Designing a minibinder against NusB

A surface that mixes exposed aromatic rings with amides and charged groups poses a chemical problem: a binder has to cover the greasy parts without stranding polar groups away from water. The target here, the bacterial transcription antitermination protein NusB, presents such a surface to a helical minibinder of 70 residues.

Target sequence: MSRRKERELVFKVLFAHEFNPIPLSEQLEFLAEDVENKKRITPYVRKLASLCIEKKDEFDGRIKPKLINWDFERVAVVDRILLRMALAEFLYFEDIPPEVTIDEMIELGKKYGAPKSGRFINGILDSIFKDLKAEKKIKKSGRGLITKIK

Starting binder sequence: DIDFLLEYFKKASDEGKRFLLRSFVFIYKYYEKRDDKDGPRFMKSQLTKLLKFALKNGFSKDELADIFRQ

Co-folded model of the target and the binder:
Amino acid sequence: MSRRKERELVFKVLFAHEFNPIPLSEQLEFLAEDVENKKRITPYVRKLASLCIEKKDEFDGRIKPKLINWDFERVAVVDRILLRMALAEFLYFEDIPPEVTIDEMIELGKKYGAPKSGRFINGILDSIFKDLKAEKKIKKSGRGLITKIK
Amino acid sequence: DIDFLLEYFKKASDEGKRFLLRSFVFIYKYYEKRDDKDGPRFMKSQLTKLLKFALKNGFSKDELADIFRQ
Repeated sequence: MSRRKERELVFKVLFAHEFNPIPLSEQLEFLAEDVENKKRITPYVRKLASLCIEKKDEFDGRIKPKLINWDFERVAVVDRILLRMALAEFLYFEDIPPEVTIDEMIELGKKYGAPKSGRFINGILDSIFKDLKAEKKIKKSGRGLITKIK
Repeated sequence: DIDFLLEYFKKASDEGKRFLLRSFVFIYKYYEKRDDKDGPRFMKSQLTKLLKFALKNGFSKDELADIFRQ
């Protein structure tokens, strides 16, 4: 299963969780009742989904200041989820380059969001990444250090 | 809020629209398998609004039935 498909599954799980906030384990158990879905629930999927739910307030605390004069509740659900997923990858996934994270969340925003979601996500994530880098909170190793040419 | 969700639905691509519908069907099926009386009332209301909006915005009853089967 490709990492892109894994991100897409996490996004779908988190989207459903926004409207039905049951414990993640129960949601994943229900999803896994279908054998094909069970194969898709990898360690990456579990870790990323868990972080986005458990660290939601931490991540929202970094997103909200970037929304100058905007209510966080007015940000589209799609965009909020993708921003949290990106923060989780920046802070907790040492093997994923930040440029890859940003590009992949932009693509998901283009696919599932409004027409402006990609540009909005790009602008917010660039600003957040700058802050995290200045605070020395970005810890990348191995493949996570590779700069992707696009 | 449902109003933001309906605005999102209206502006989303065909894939985004289908994704939103499938997400609510998934939640509905979750409660259908559980005997949880408090969950279905709110979700049925939201799903009903979304289905009516989908019919007004280019979805046929057959397309919605297909989404429910998956």

All structures and binding effects here are model predictions, and experiments might show otherwise. Each design makes one replacement in the baseline, the best binder so far, and only improvements are carried forward.

Suppose Tyr31Leu is introduced in the binder's second helix. What happens to binding? Predicted binding stays about the same. Tyrosine hydrogen-bonds to Asn20 in a target loop, while leucine only rests against it, and binder Phe4 picks up a contact with target Ala76. The hydrogen bond appears dispensable.

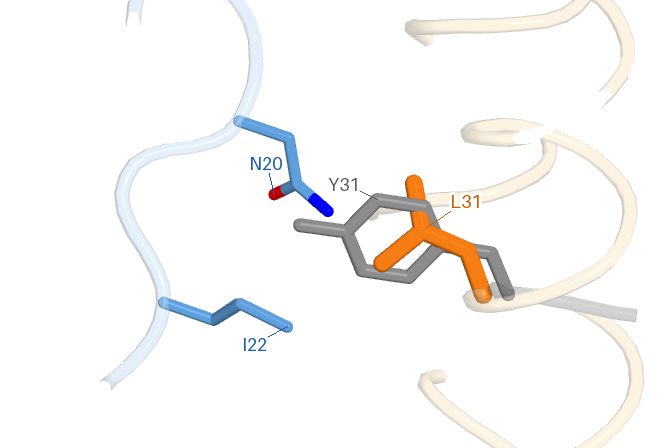
Tyr31Leu near target Asn20 and Ile22, with the old side chain gray, the new one orange and target residues blue. These views use one predicted model apiece and draw its polar contacts as dashes; the text goes by what most predictions agree on, which may be fewer bonds.

In your opinion, does Tyr31Phe push affinity up or down? Neither direction, the prediction suggests. Phenylalanine gives up the hydrogen bond but lies against target Asn20 and Ile22, while binder Phe4 and Tyr8 lose touch with target Arg74 and Gly113, respectively. Position 31 seems to accept several bulky side chains, and tyrosine stays.

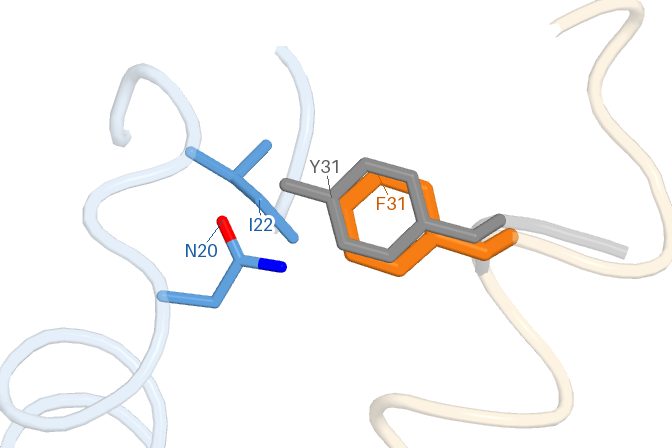
Tyr31Phe beside target Asn20 and Ile22.

Is binding gained or reduced with Phe26Leu, in the second helix? Neither; modelled binding is essentially unchanged. The ring sits against target Gln27, Phe30 and Leu31, whereas the smaller leucine only grazes the last two. Filling this spot snugly may add little.

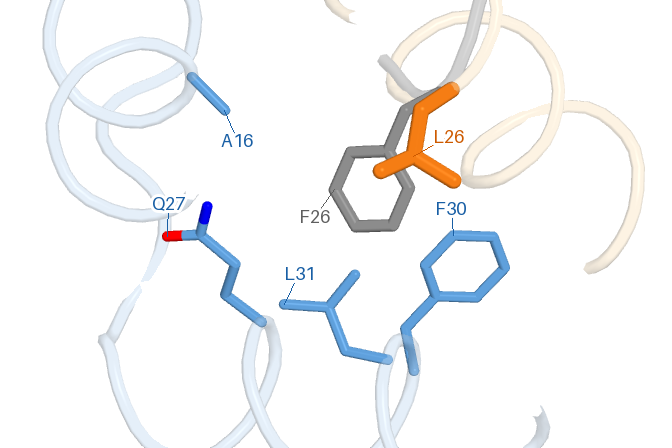
Phe26Leu with target Ala16, Gln27, Phe30 and Leu31.

Does Phe19Leu, also in the second helix, leave affinity where it was? No, predicted affinity rises greatly, and this design becomes the baseline. Both side chains nestle among target Phe11, Lys12, Phe15 and Tyr112. Elsewhere, binder Tyr8, Glu15 and Leu20 gain contacts with target Phe15, Tyr112 and Phe19, respectively, while binder Phe4, Tyr8 and Ile27 lose those with target Arg74, Gly113 and Ala16. Leucine may fit this aromatic pocket more easily than a rigid ring, letting its neighbors settle.

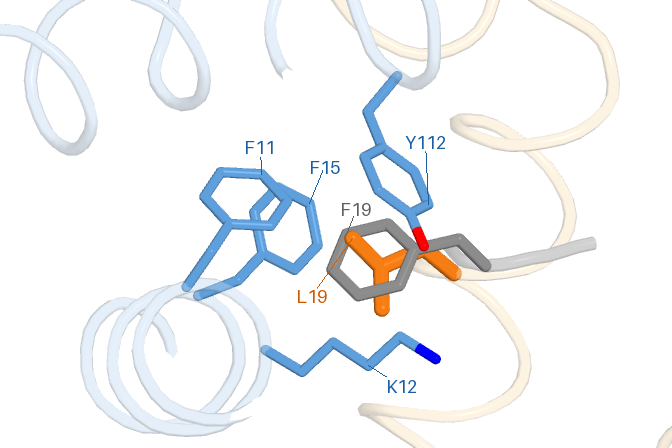
Phe19Leu among target Phe11, Lys12, Phe15 and Tyr112.

What happens to binding when Glu15Gln is introduced near the start of the second helix? Computed binding stays put. Either residue lies against target Lys111 and Tyr112. The negative charge therefore seems unimportant, despite the neighboring lysine.

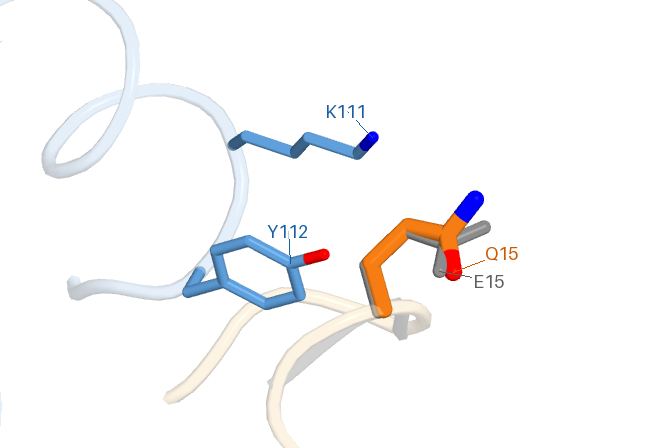
Glu15Gln beside target Lys111 and Tyr112.

Would you expect Met43Phe, in the third helix, to move affinity up or down? Up, by the prediction, and Phe43 joins Leu19 in the baseline. Methionine has no lasting contact with the target, but phenylalanine reaches target Asn20. The broad, stiff ring probably extends the interface over this loop.

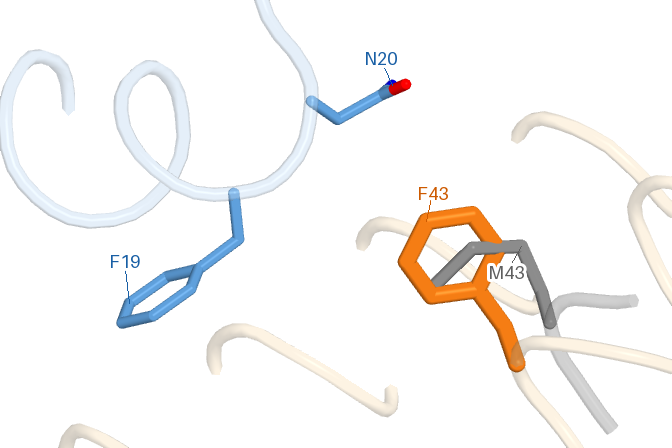
Met43Phe near target Phe19 and Asn20.

Is binding gained or reduced with Tyr30Lys, in the second helix? Greatly reduced in the prediction, so tyrosine stays. Its ring touches target Ile22 and Phe30, and it hydrogen-bonds to target Glu26. Lysine keeps the Phe30 contact, bonds to that residue's backbone and forms a salt bridge with target Glu33, but abandons Ile22 and Glu26. Among other shifts, binder Phe26 loses target Gln27. The new polar links apparently cannot make up for a ring that covers hydrophobic surface and carries a hydroxyl.

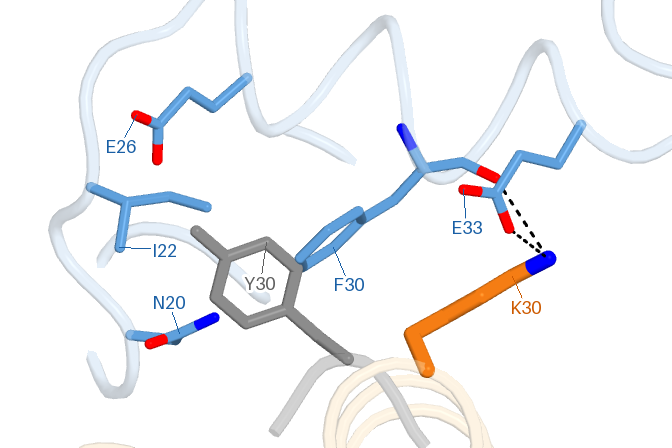
Tyr30Lys with target Asn20, Ile22, Glu26, Phe30 and Glu33.

Does Lys11Gln, in the first helix, leave affinity intact? Yes, modelled affinity is about the same. Both side chains merely brush target Gly113, Ala114 and Pro115, so removing the charge probably disturbs little.

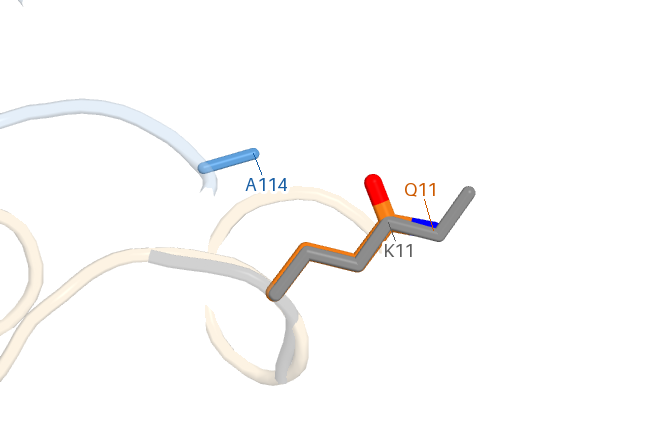
Lys11Gln near target Ala114.

Suppose Leu5Tyr is introduced in the first helix. What happens to binding? It is predicted to decrease, and leucine is kept. Both residues lean on target Phe19. With tyrosine, binder Ser23 also reaches that ring, but binder Ser13 loses its backbone hydrogen bond with target Gly113. The larger side chain may nudge the binder out of position.

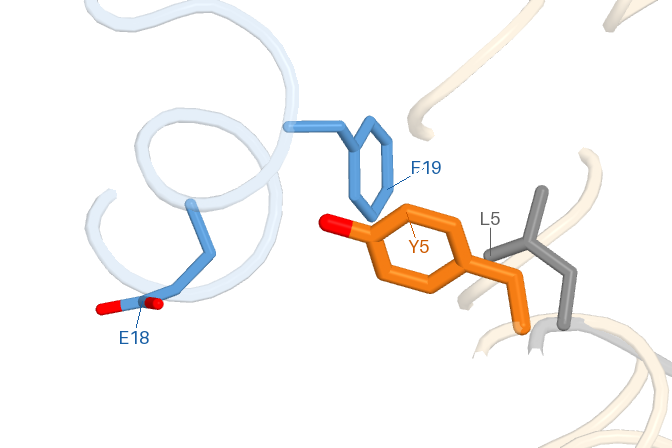
Leu5Tyr beside target Glu18 and Phe19.

In your view, does Leu19Val push affinity up or down? Far down, in the prediction, so leucine remains. Valine still touches target Lys12, Phe15 and Tyr112 but no longer reaches Phe11. The pocket seems selective for size and shape, with phenylalanine too bulky and valine too short. Valine's branching next to the backbone also suits a helix less well.

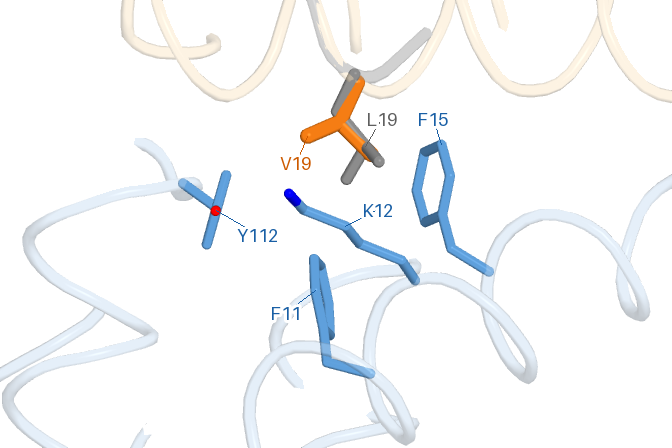
Leu19Val among target Phe11, Lys12, Phe15 and Tyr112.

Is binding gained or reduced with Glu15Asp? Neither; computed binding hardly moves. The shorter acid still meets target Lys111 and Tyr112, although the backbone bond between binder Ser13 and target Gly113 disappears. Losing that bond is tolerated here, so it is unlikely to explain the Leu5Tyr result on its own.

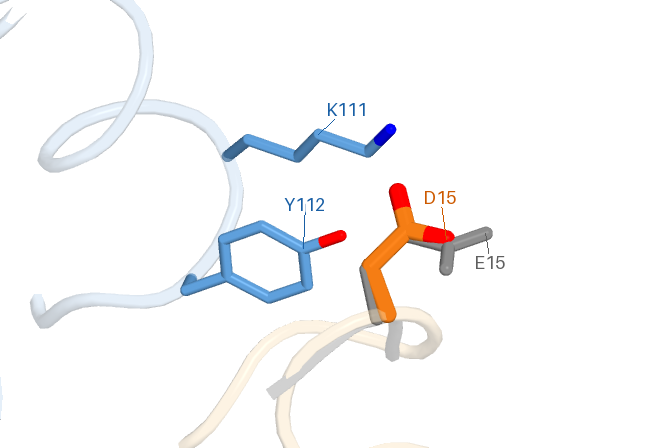
Glu15Asp beside target Lys111 and Tyr112.

Does Lys33Arg, late in the second helix, leave affinity intact? Yes, predicted affinity holds. Arginine reproduces both lysine's contact with target Phe30 and its salt bridge with target Glu33. Either long, positively charged side chain seems to serve.

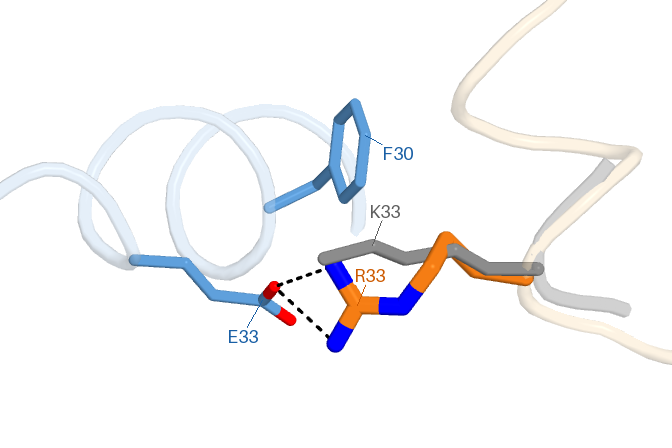
Lys33Arg with target Phe30 and Glu33.

What happens to binding when Tyr8Gln is introduced in the first helix? Modelled binding increases, and Gln8 enters the baseline. Tyrosine touches target Phe15 and Val78 and hydrogen-bonds to the backbone of target Tyr112. Glutamine instead lies against target Val77 and bonds to its backbone. Binder Ser13 now bonds to the Tyr112 backbone, and binder Lys11 to that of target Arg74. Removing the tyrosine may let this end of the binder seat more comfortably.

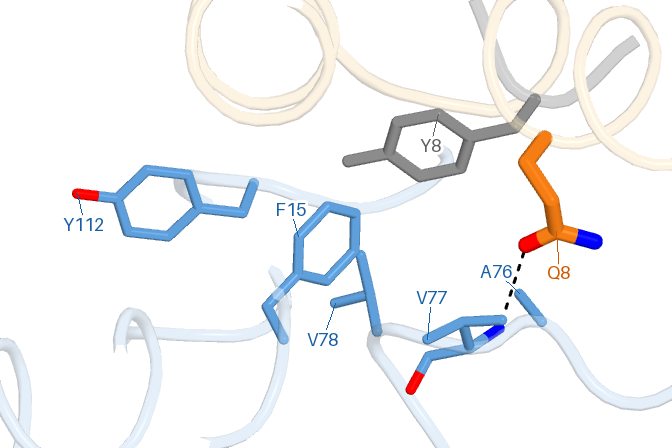
Tyr8Gln with target Phe15, Ala76, Val77, Val78 and Tyr112.

With Gln8 in the binder, would you expect Leu5Tyr to move affinity up or down? Down, the prediction says, and leucine is retained. Tyrosine meets target Phe19 just as leucine does, with no shifts elsewhere, so the contacts do not explain the loss. Its recurrence suggests that the added bulk or polarity suits this spot poorly.

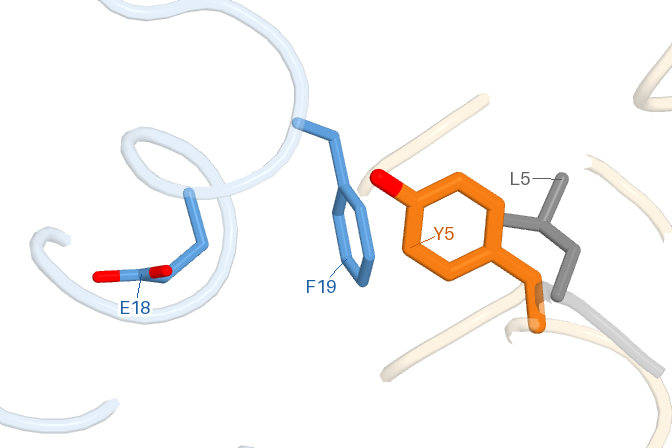
Leu5Tyr near target Glu18 and Phe19.

On this same baseline, is binding gained or reduced with Tyr30Lys? Predicted binding is sharply reduced, and tyrosine stays. Lysine touches target Phe30 and pairs with target Glu33, but the contacts with target Ile22 and Glu26 vanish. Binder Gln8 gains a contact, while binder Phe26, Ile27 and Lys29 lose some of theirs. Again a salt bridge looks like poor compensation for the tyrosine.

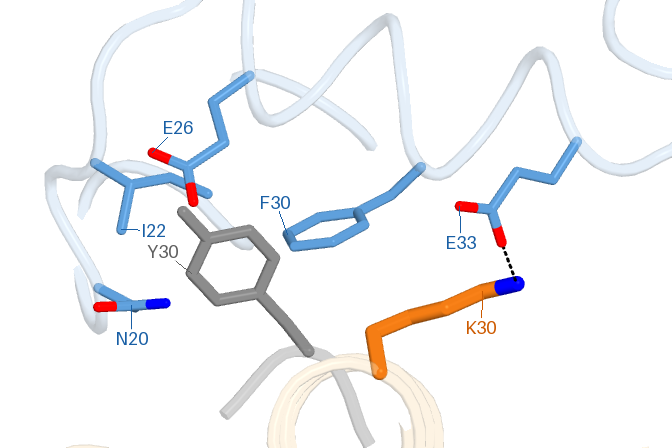
Tyr30Lys near target Asn20, Ile22, Glu26, Phe30 and Glu33.

Does Gln8Phe leave affinity intact? Yes, computed affinity is much the same, and glutamine remains. Phenylalanine trades target Val77 for Phe15 and Val78, and the bonds from binder Lys11 and Ser13 to target Arg74 and Tyr112 are lost. Those bonds thus seem optional. Since phenylalanine matches glutamine, tyrosine's drawback may lie in its hydroxyl rather than its ring.

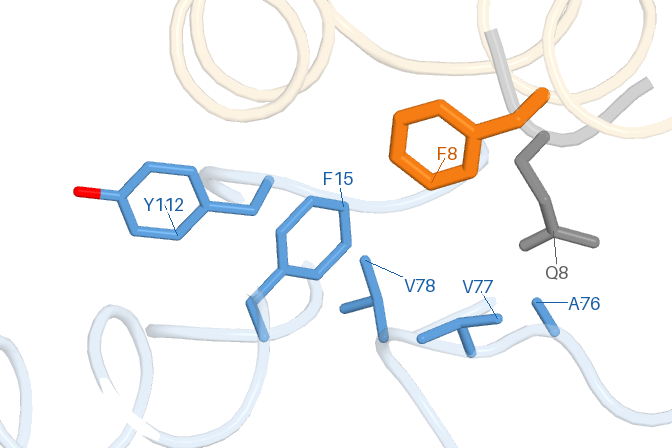
Gln8Phe with target Phe15, Ala76, Val77, Val78 and Tyr112.

Suppose Arg22Gln is introduced in the second helix. What happens to binding? It is predicted to decrease, so arginine is kept. Neither residue contacts the target consistently, which leaves the result unexplained. Longer-range electrostatics or support for the binder's own fold are possibilities.

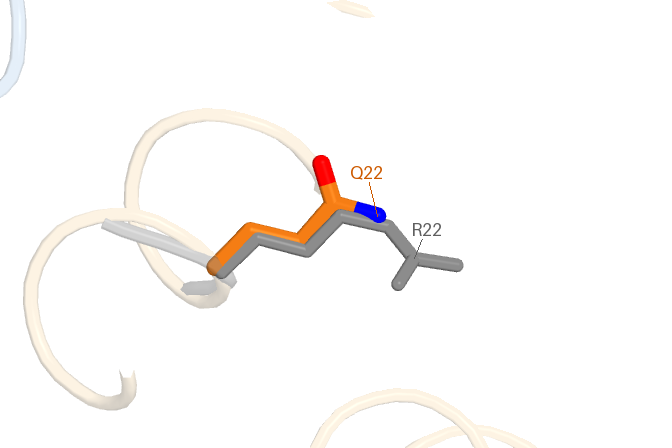
Arg22Gln, with no target residue close enough to be drawn.

The best design overall carries Phe19Leu, Met43Phe and Tyr8Gln. It is predicted to bind far better than the starting binder, and its interface is modelled with confidence.

Final binder sequence: DIDFLLEQFKKASDEGKRLLLRSFVFIYKYYEKRDDKDGPRFFKSQLTKLLKFALKNGFSKDELADIFRQ

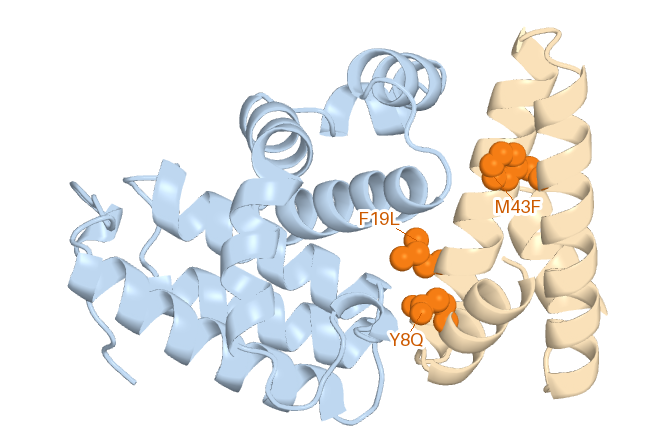
The whole final complex, with the target pale blue, the binder pale orange and the side chains that differ from the start as orange spheres.

Against this target, the predictions favor a binder whose second helix carries most of the interface. They call for leucine at binder position 19, among target Phe11, Lys12, Phe15 and Tyr112, and for tyrosine at position 30, spanning target Ile22, Glu26 and Phe30. Support comes from leucine at position 5 against target Phe19, phenylalanine at 43 against target Asn20, and glutamine or phenylalanine at 8 near target Val77 and Val78.

The predictions tolerate the replacements tried at binder positions 11, 15, 26, 31 and 33. They strongly disfavor phenylalanine or valine at 19 and lysine at 30, and they also disfavor tyrosine at 5 or 8 and glutamine in place of arginine at 22. On the whole, they appear to reward side chains that match the shape of the target's hydrophobic patches more than added hydrogen bonds or salt bridges.